A nanobody against ZapA from Aquaspirillaceae

Target, the cell division protein ZapA: MSQVHIEVSLLGRRFAVGCPQEEQESLVAAVALLEQRMLTVRDVGRVVEVDKIAIIAALNLTHDYLKLMREYEADTSGLEIEQIQRKIEAMNETIDQAMLEQNRLF

Starting nanobody: EVQLVESGGGVVQPGGSLRLSCAASGSTVENKLLAWYRQAPGKQRELVALISLDGTPTSADSVKGRFTISRVNAKDTVYLQMNSLRPEDTALYYCYMADVRTNSLRDYWGQGTLVTVSS

Backbone model:
């Protein structure tokens, strides 16, 4: 196992970041995703200050992460979910009692 | 369909030079994350050089000063200029490109071109 350092650039600023060698590819990808979000904040949001750009990008990413976590939990609760959300549909109450009994069909 | 095709590999003596090319089809190379990786037999694949989305090139410490990554947008081609080659540079070299969006990244790998540096 070896530690390597990768030099990356974000908004023209260079950083050396260390990681295990086997994680180089995912680190390079993560930096690029962050870079794209920062560029979007700068260009679309018209934010100029780099520290503010970075904070906004991080907040947006954190928001998206929370959304993903909620979606994942809904899926693993299977039924849970949303099925109901599906639930809802499920609600269709009764209409199909099949529903009640068709639980095992799903 | 996006494809990356590397060329320019071969056998060269220590101290020699090679220039690798990677032609992209189905995509442009402008504003993309671009990189060259290499994998020697029995070793993990490692980053050699990178162009960030803002166009800034960097090279790994092991090749700094000897290898330079570049691109020519009009040709949709990425290059790796390799100078002062050493036997430890012997490896399969892969071109890498990623189309990076705010919420997604789609990456592509070439099939690799072999560089052999032998005395």
């Amino acid at each position: 196992m070896s530690q390597v350092h990768i030099e990356v650039s974000l908004l023209g600023r260079r950083f050396a970041v260390g990681c295990p060698q086997e994680e180089q590819e995912s680190l390079v990808a993560a930096v690029a995703l962050l870079e794209q979000r920062m560029l979007t904040v700068r260009d679309v949001g018209r934010v100029v200050e780099v520290d503010k750009i970075a904070i906004i990008a991080a907040l947006n990413l954190t928001h998206d992460y929370l959304k993903l976590m909620r979606e994942y939990e809904a899926d693993t609760s299977g039924l849970e979910i949303e099925q109901i959300q599906r639930k809802i549909e499920a609600m269709n109450e009764t209409i199909d009692q099949a529903m009640l009994e068709q639980n095992r069909l799903f | 369909e996006v494809q990356l095709v590397e060329s320019g590999g071969g056998v060269v003596q220590p101290g020699g030079s090679l220039r690798l090319s990677c032609a992209a089809s189905g995509s442009t190379v402008e504003n993309k994350l671009l990189a060259w990786y290499r994998q020697a037999p029995g070793k993990q694949r490692e980053l050699v050089a990178l162009i960030s989305l803002d166009g800034t090139p960097t090279s790994a410490d092991s090749v700094k000063g000897r290898f330079t990554i570049s691109r020519v947008n009009a040709k949709d081609t990425v290059y790796l200029q390799m100078n002062s080659l050493r036997p430890e540079d012997t490896a399969l070299y892969y071109c890498y490109m990623a189309d990076v969006r705010t919420n997604s990244l789609r990456d592509y790998w070439g099939q690799g071109t072999l560089v052999t540096v032998s005395s």

Residues are numbered sequentially along each chain, not by an antibody scheme. Nothing here was made or assayed: all structures and outcomes are computed.

The site spans a ZapA helix, from Gln21 to Thr40, and neighbouring strand residues including Ile6, Glu7, Ser9 and Arg14. The binder's framework meets target Ile6, Gln24 and Glu25, CDR1 touches Val28 and Ala32, CDR2 reaches from the strand to Glu35, and CDR3 follows the helix toward Arg37. Each trial makes replacements in the parent, the best design so far, and is compared with it.

Trial 1. V100A leaves predicted affinity about the same, and the parent stays. In CDR3, Val100 packs against target Ala32, Leu33 and Gln36, while the shorter alanine reaches only Ala32. New CDR2 contacts with target Ser9 and Ala32 may compensate.

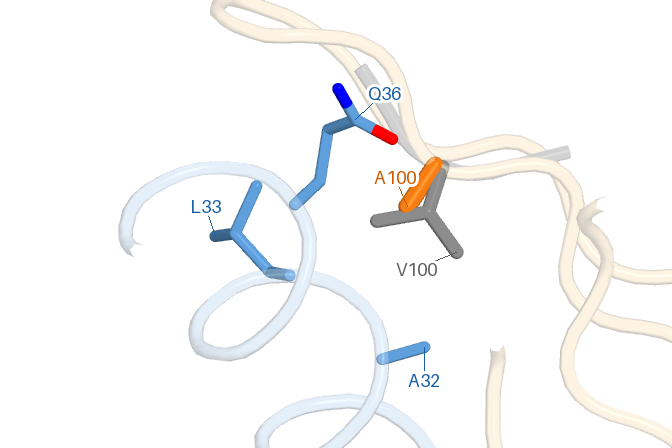
V100A, with the old side chain gray, the new one orange and target Ala32, Leu33 and Gln36 blue. Dashes in these pictures mark polar contacts in a single prediction; some don't hold up in repeat predictions, and the text doesn't count them.

Trial 2. With N103W, predicted binding is far weaker. The parent's Asn103, in CDR3, hydrogen-bonds to target Arg37. The variant has no reliable placement on ZapA, perhaps because tryptophan is too bulky for this polar spot.

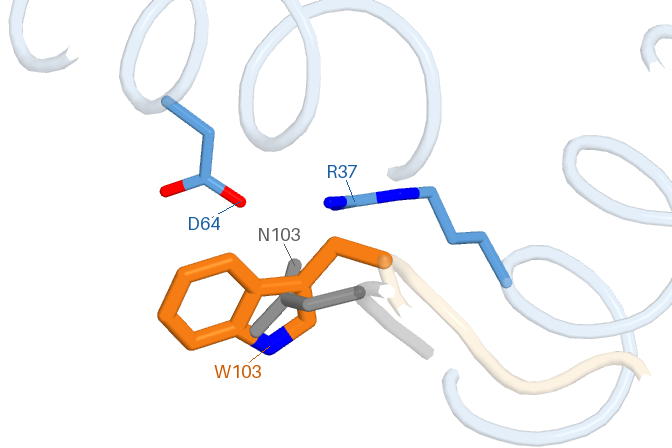
N103W overlaid on the parent's pose, near target Arg37 and Asp64.

Trial 3. S52L/T56D/T58R makes the modelled interface deteriorate sharply. In the parent's CDR2, Ser52 grazes target Ser9 and Glu35, Thr56 rests on Ser9, and Thr58 hydrogen-bonds to the Glu7 backbone. Larger or charged side chains may disturb this fit, but the variant's position is uncertain and no replacement can be singled out.

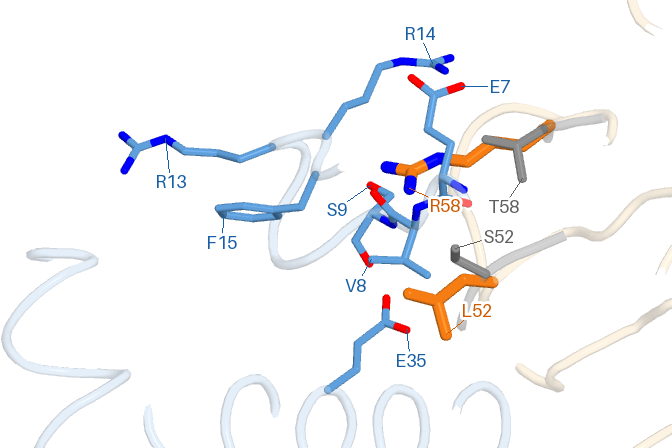
T58R and S52L on the parent's pose, near target Glu7, Ser9 and Glu35.

Trial 4. Predicted affinity is lower with L105Y. In CDR3, Leu105 packs against target Ala29 and Leu33; tyrosine keeps only Ala29, and binder Asn103 loses its hydrogen bond to target Arg37. A rigid ring may fit this helical surface less well than leucine.

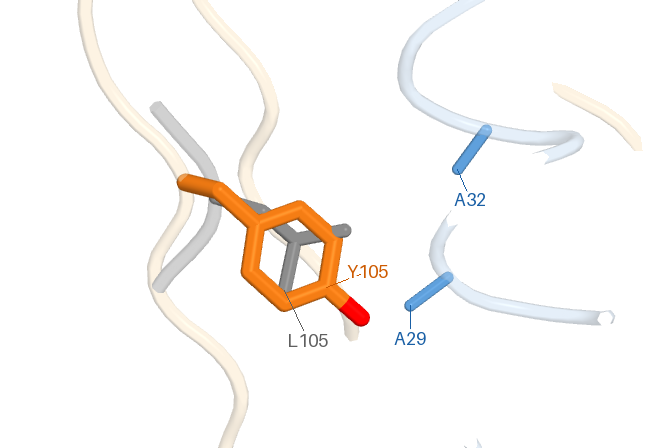
L105Y beside target Ala29 and Ala32, with the parent laid onto the variant's pose.

Trial 5. L33Q/T56Y/V100I gives much weaker predicted binding. The binder's Leu33, in CDR1, covers target Val28 and Ala32, so glutamine brings a polar group to a hydrophobic patch. Positions 56 and 100 also grow, and without a dependable model of the complex the cause stays open.

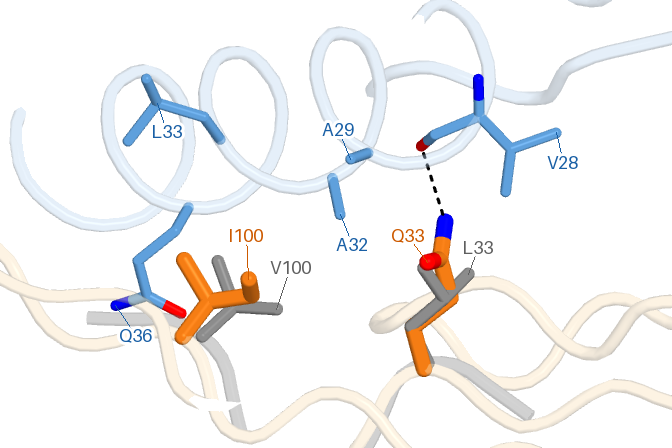
V100I and L33Q near target Val28, Ala32, Leu33 and Gln36.

Trial 6. With D54T the modelled interface improves, and this variant becomes the parent. Asp54, in CDR2, hydrogen-bonds to the backbone of target Gly12 but holds a negative charge close to target Glu35. Threonine gives up the Gly12 bond, hydrogen-bonds to Glu35 and packs on Leu39, while binder Leu50 gains contact with target Val28. Relief of repulsion and added packing probably account for the gain.

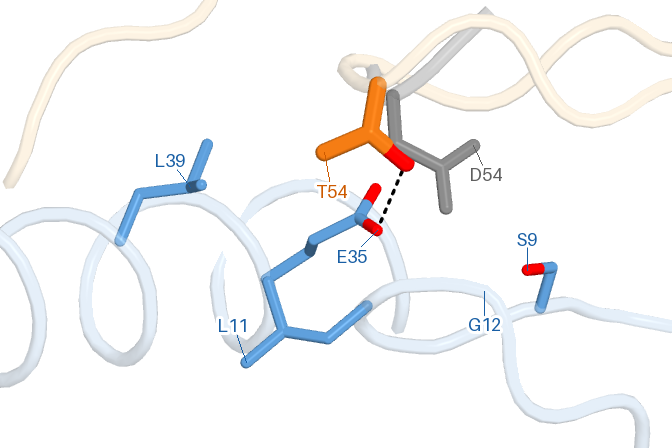
D54T among target Gly12, Glu35 and Leu39.

Trial 7. Predicted affinity is far lower for S52K/T58V/R101K, which finds no convincing binding position. Lysine is much longer than Ser52, and valine lacks the hydroxyl that Thr58 can offer the target's Glu7 backbone. Binder Arg101 only brushes target Leu33 and Gln36. The three effects cannot be separated.

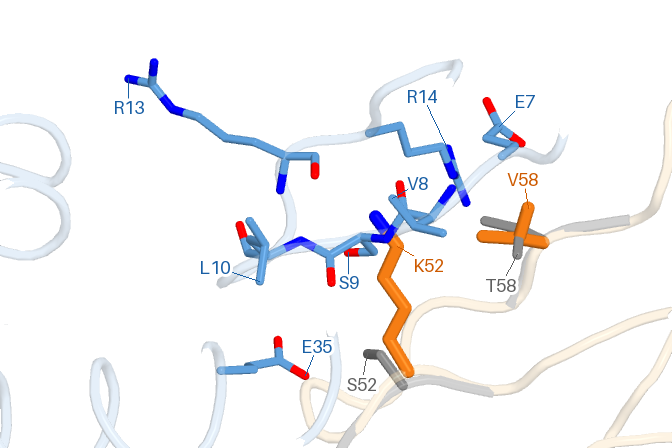
S52K and T58V on the parent's pose, near target Glu7, Ser9 and Glu35.

Trial 8. T58H/V100E/T102Q weakens predicted binding severely, leaving the complex poorly defined. Besides changing Thr58 at the strand, it puts a charge where Val100 meets target Ala32 and Leu33, and lengthens Thr102, which lies against target Arg37. Burying glutamate could be costly, though that is not tested alone.

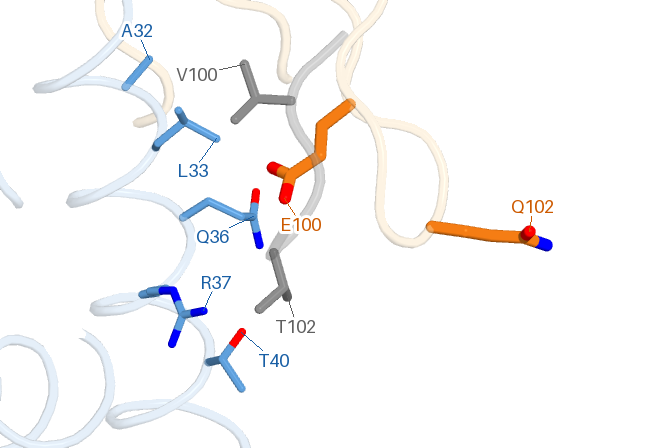
V100E and T102Q on the parent's pose, near target Ala32, Leu33 and Arg37.

Trial 9. N103D makes little difference to predicted affinity and is not kept. The hydrogen bond to target Arg37 becomes a salt bridge, but the new carboxylate also sits near target Asp64. Attraction and repulsion may roughly cancel.

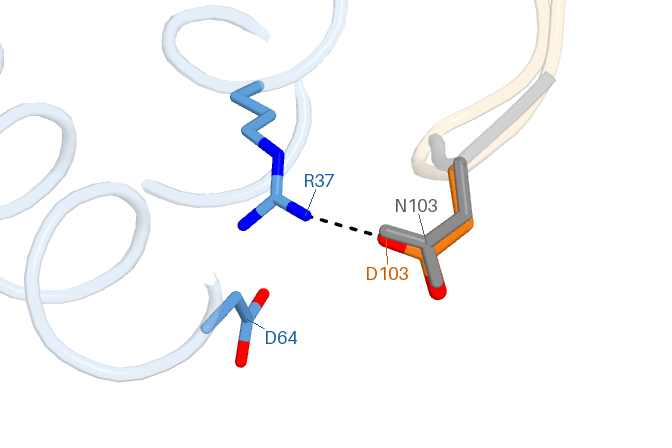
N103D with target Arg37 and Asp64.

Trial 10. The modelled interface deteriorates greatly with N103Y. The asparagine's bond to target Arg37 gives way to no trustworthy arrangement. Since tryptophan fares similarly and aspartate is tolerated, size seems to be the problem.

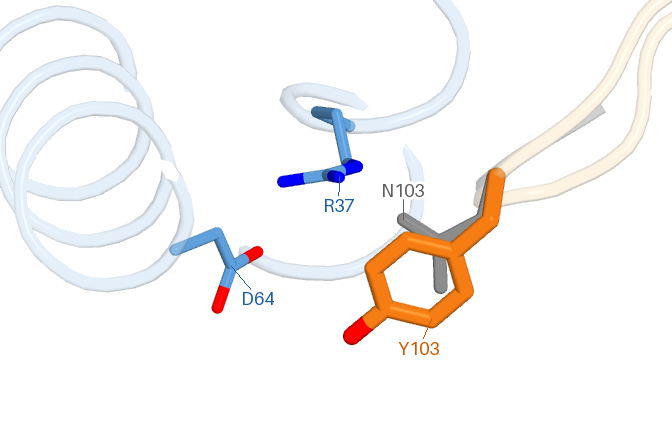
N103Y near target Arg37 and Asp64.

Trial 11. For T54W/N103F/L105E, predicted binding is far weaker and the placement unresolved. Tryptophan displaces the compact threonine beside target Glu35 and Leu39, and glutamate replaces a leucine on hydrophobic helix residues. Another ring at binder position 103 might suffice to explain the drop, but any of the three could contribute.

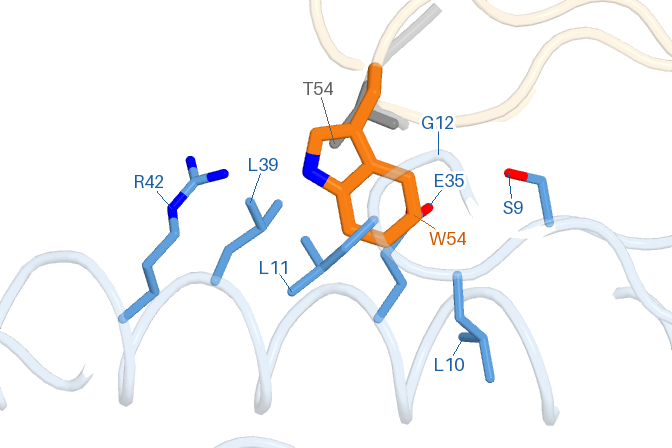
T54W on the parent's pose, near target Gly12, Glu35 and Leu39.

Trial 12. T102Y lowers predicted affinity steeply. Binder Thr102 packs on target Arg37 and shares a backbone hydrogen bond with it. The tyrosine variant cannot be positioned with confidence, which suggests that this part of CDR3 has little room for a ring.

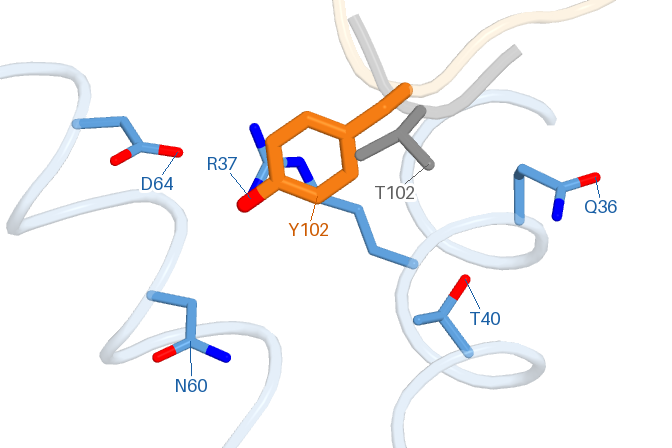
T102Y on the parent's pose, near target Gln36, Arg37 and Thr40.

Trial 13. L50R/T56K/P57S brings a large deterioration of the modelled interface. In the parent's CDR2, Leu50 touches target Val28, Thr56 packs on Ser9 and Arg14, and Pro57 makes a backbone hydrogen bond to Arg14. New positive charges near that arginine and a looser loop are possible causes, but no credible complex emerges to distinguish them.

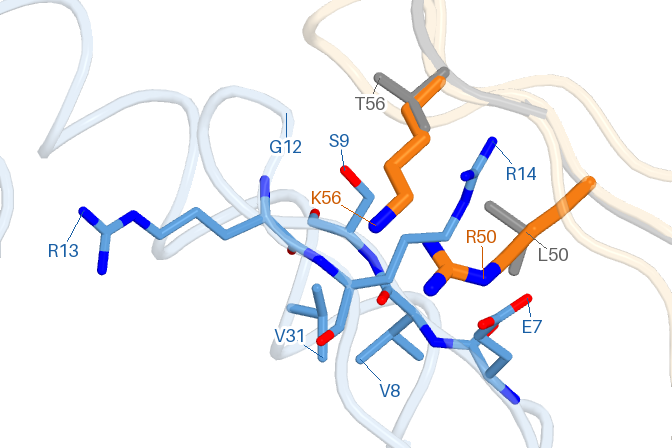
L50R and T56K on the parent's pose, near target Ser9, Arg14 and Val31.

Trial 14. Predicted binding is stronger with T56V/R101T/T102D, and all three replacements are carried forward. Val56 keeps target Ser9 but leaves Arg14, Thr101 just grazes Gln36, and Asp102 has no steady contact. Binder Leu53 gains packing on target Leu39, binder Asn103 now packs on Arg37 instead of hydrogen-bonding to it, and binder Leu50 leaves Val28. A more negative CDR3 may suit target Arg37, but the contacts do not clearly explain the gain, and no single replacement earns the credit.

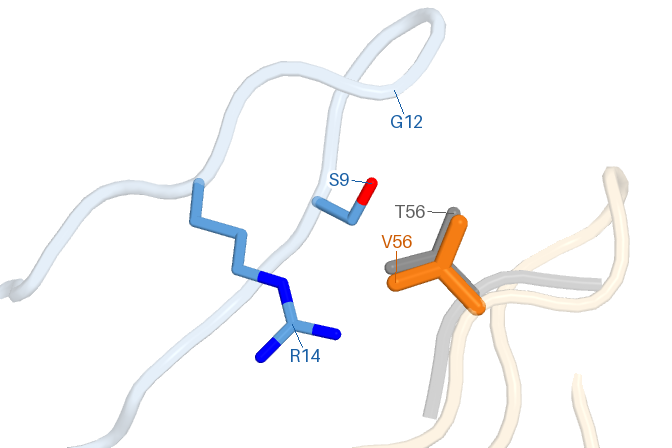
T56V beside target Ser9, Gly12 and Arg14.

Trial 15. Y96V results in much lower predicted affinity, with no well-supported binding mode. Tyr96, at the base of CDR3, makes only glancing contact with target Val28 and Ala29, too little to explain the loss. Its ring may instead support the binder's own loop.

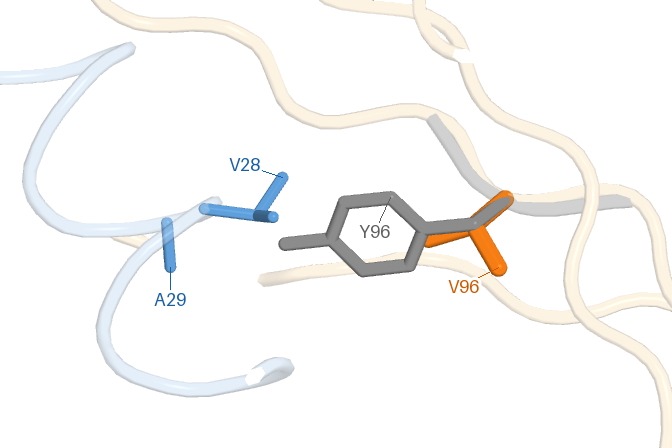
Y96V on the parent's pose, near target Val28 and Ala29.

Trial 16. With S52H, predicted binding is far weaker and the nanobody's location becomes uncertain. Ser52 sits between target Ser9 and Glu35, hardly touching either. This isolated replacement suggests that serine matters because it is small, consistent with the earlier leucine and lysine variants.

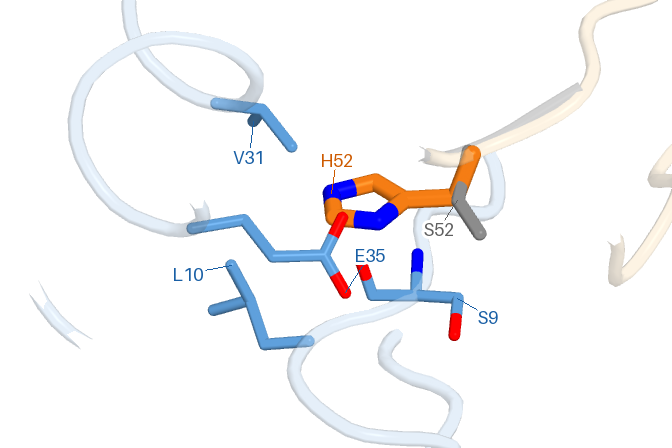
S52H on the parent's pose, near target Ser9, Val31 and Glu35.

Trial 17. The modelled interface deteriorates drastically under S52D/T58N/Y96L, with no firm placement. Aspartate brings a negative charge near target Glu35, asparagine changes the contact with target Glu7, and leucine removes the Tyr96 ring. Each is a plausible liability, and the parent is retained.

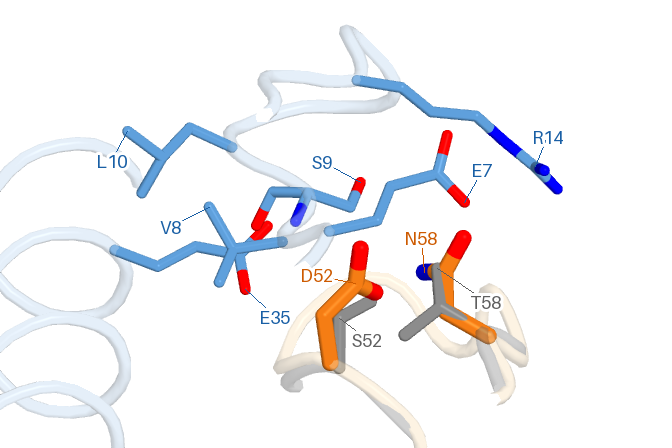
T58N and S52D on the parent's pose, near target Glu7, Ser9 and Glu35.

The best design is that of trial 14, carrying D54T/T56V/R101T/T102D. Its predicted binding is stronger than the starting nanobody's, and its modelled interface is moderately confident.

Final nanobody: EVQLVESGGGVVQPGGSLRLSCAASGSTVENKLLAWYRQAPGKQRELVALISLTGVPTSADSVKGRFTISRVNAKDTVYLQMNSLRPEDTALYYCYMADVTDNSLRDYWGQGTLVTVSS

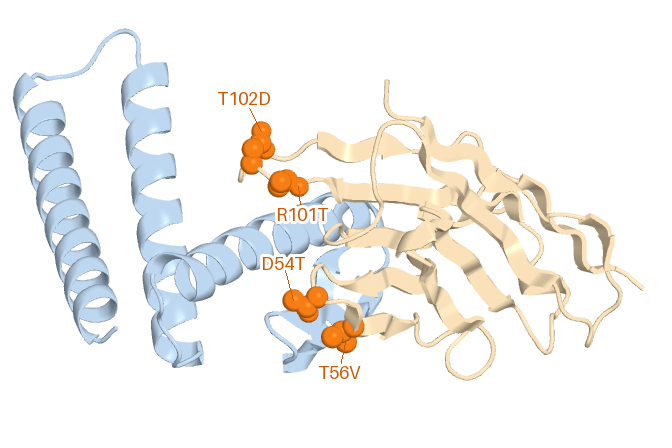
The final complex, with ZapA pale blue, the binder pale orange and changed side chains as orange spheres.

The predictions favor aliphatic side chains along the ZapA helix: binder Leu33 on Val28 and Ala32, Leu53 on Glu35, Gln36 and Leu39, Val100 (or alanine) on Ala32, and Leu105 on Ala29. Binder Thr58 and Lys64 hold target Glu7, while Tyr37, Arg45 and Trp109 surround target Glu25 and Leu47 covers Ile6. Of these, the framework residues and Leu53 are never varied, and Thr58 changes only in combination.

Near target Glu35, the models prefer a small Ser52 and a compact, neutral residue such as threonine at binder position 54. Near target Arg37, they accept small polar or acidic residues at binder positions 102 and 103. They favor keeping Tyr96, and avoiding both a negative charge beside target Glu35 and aromatic rings at binder positions 52, 102, 103 and 105.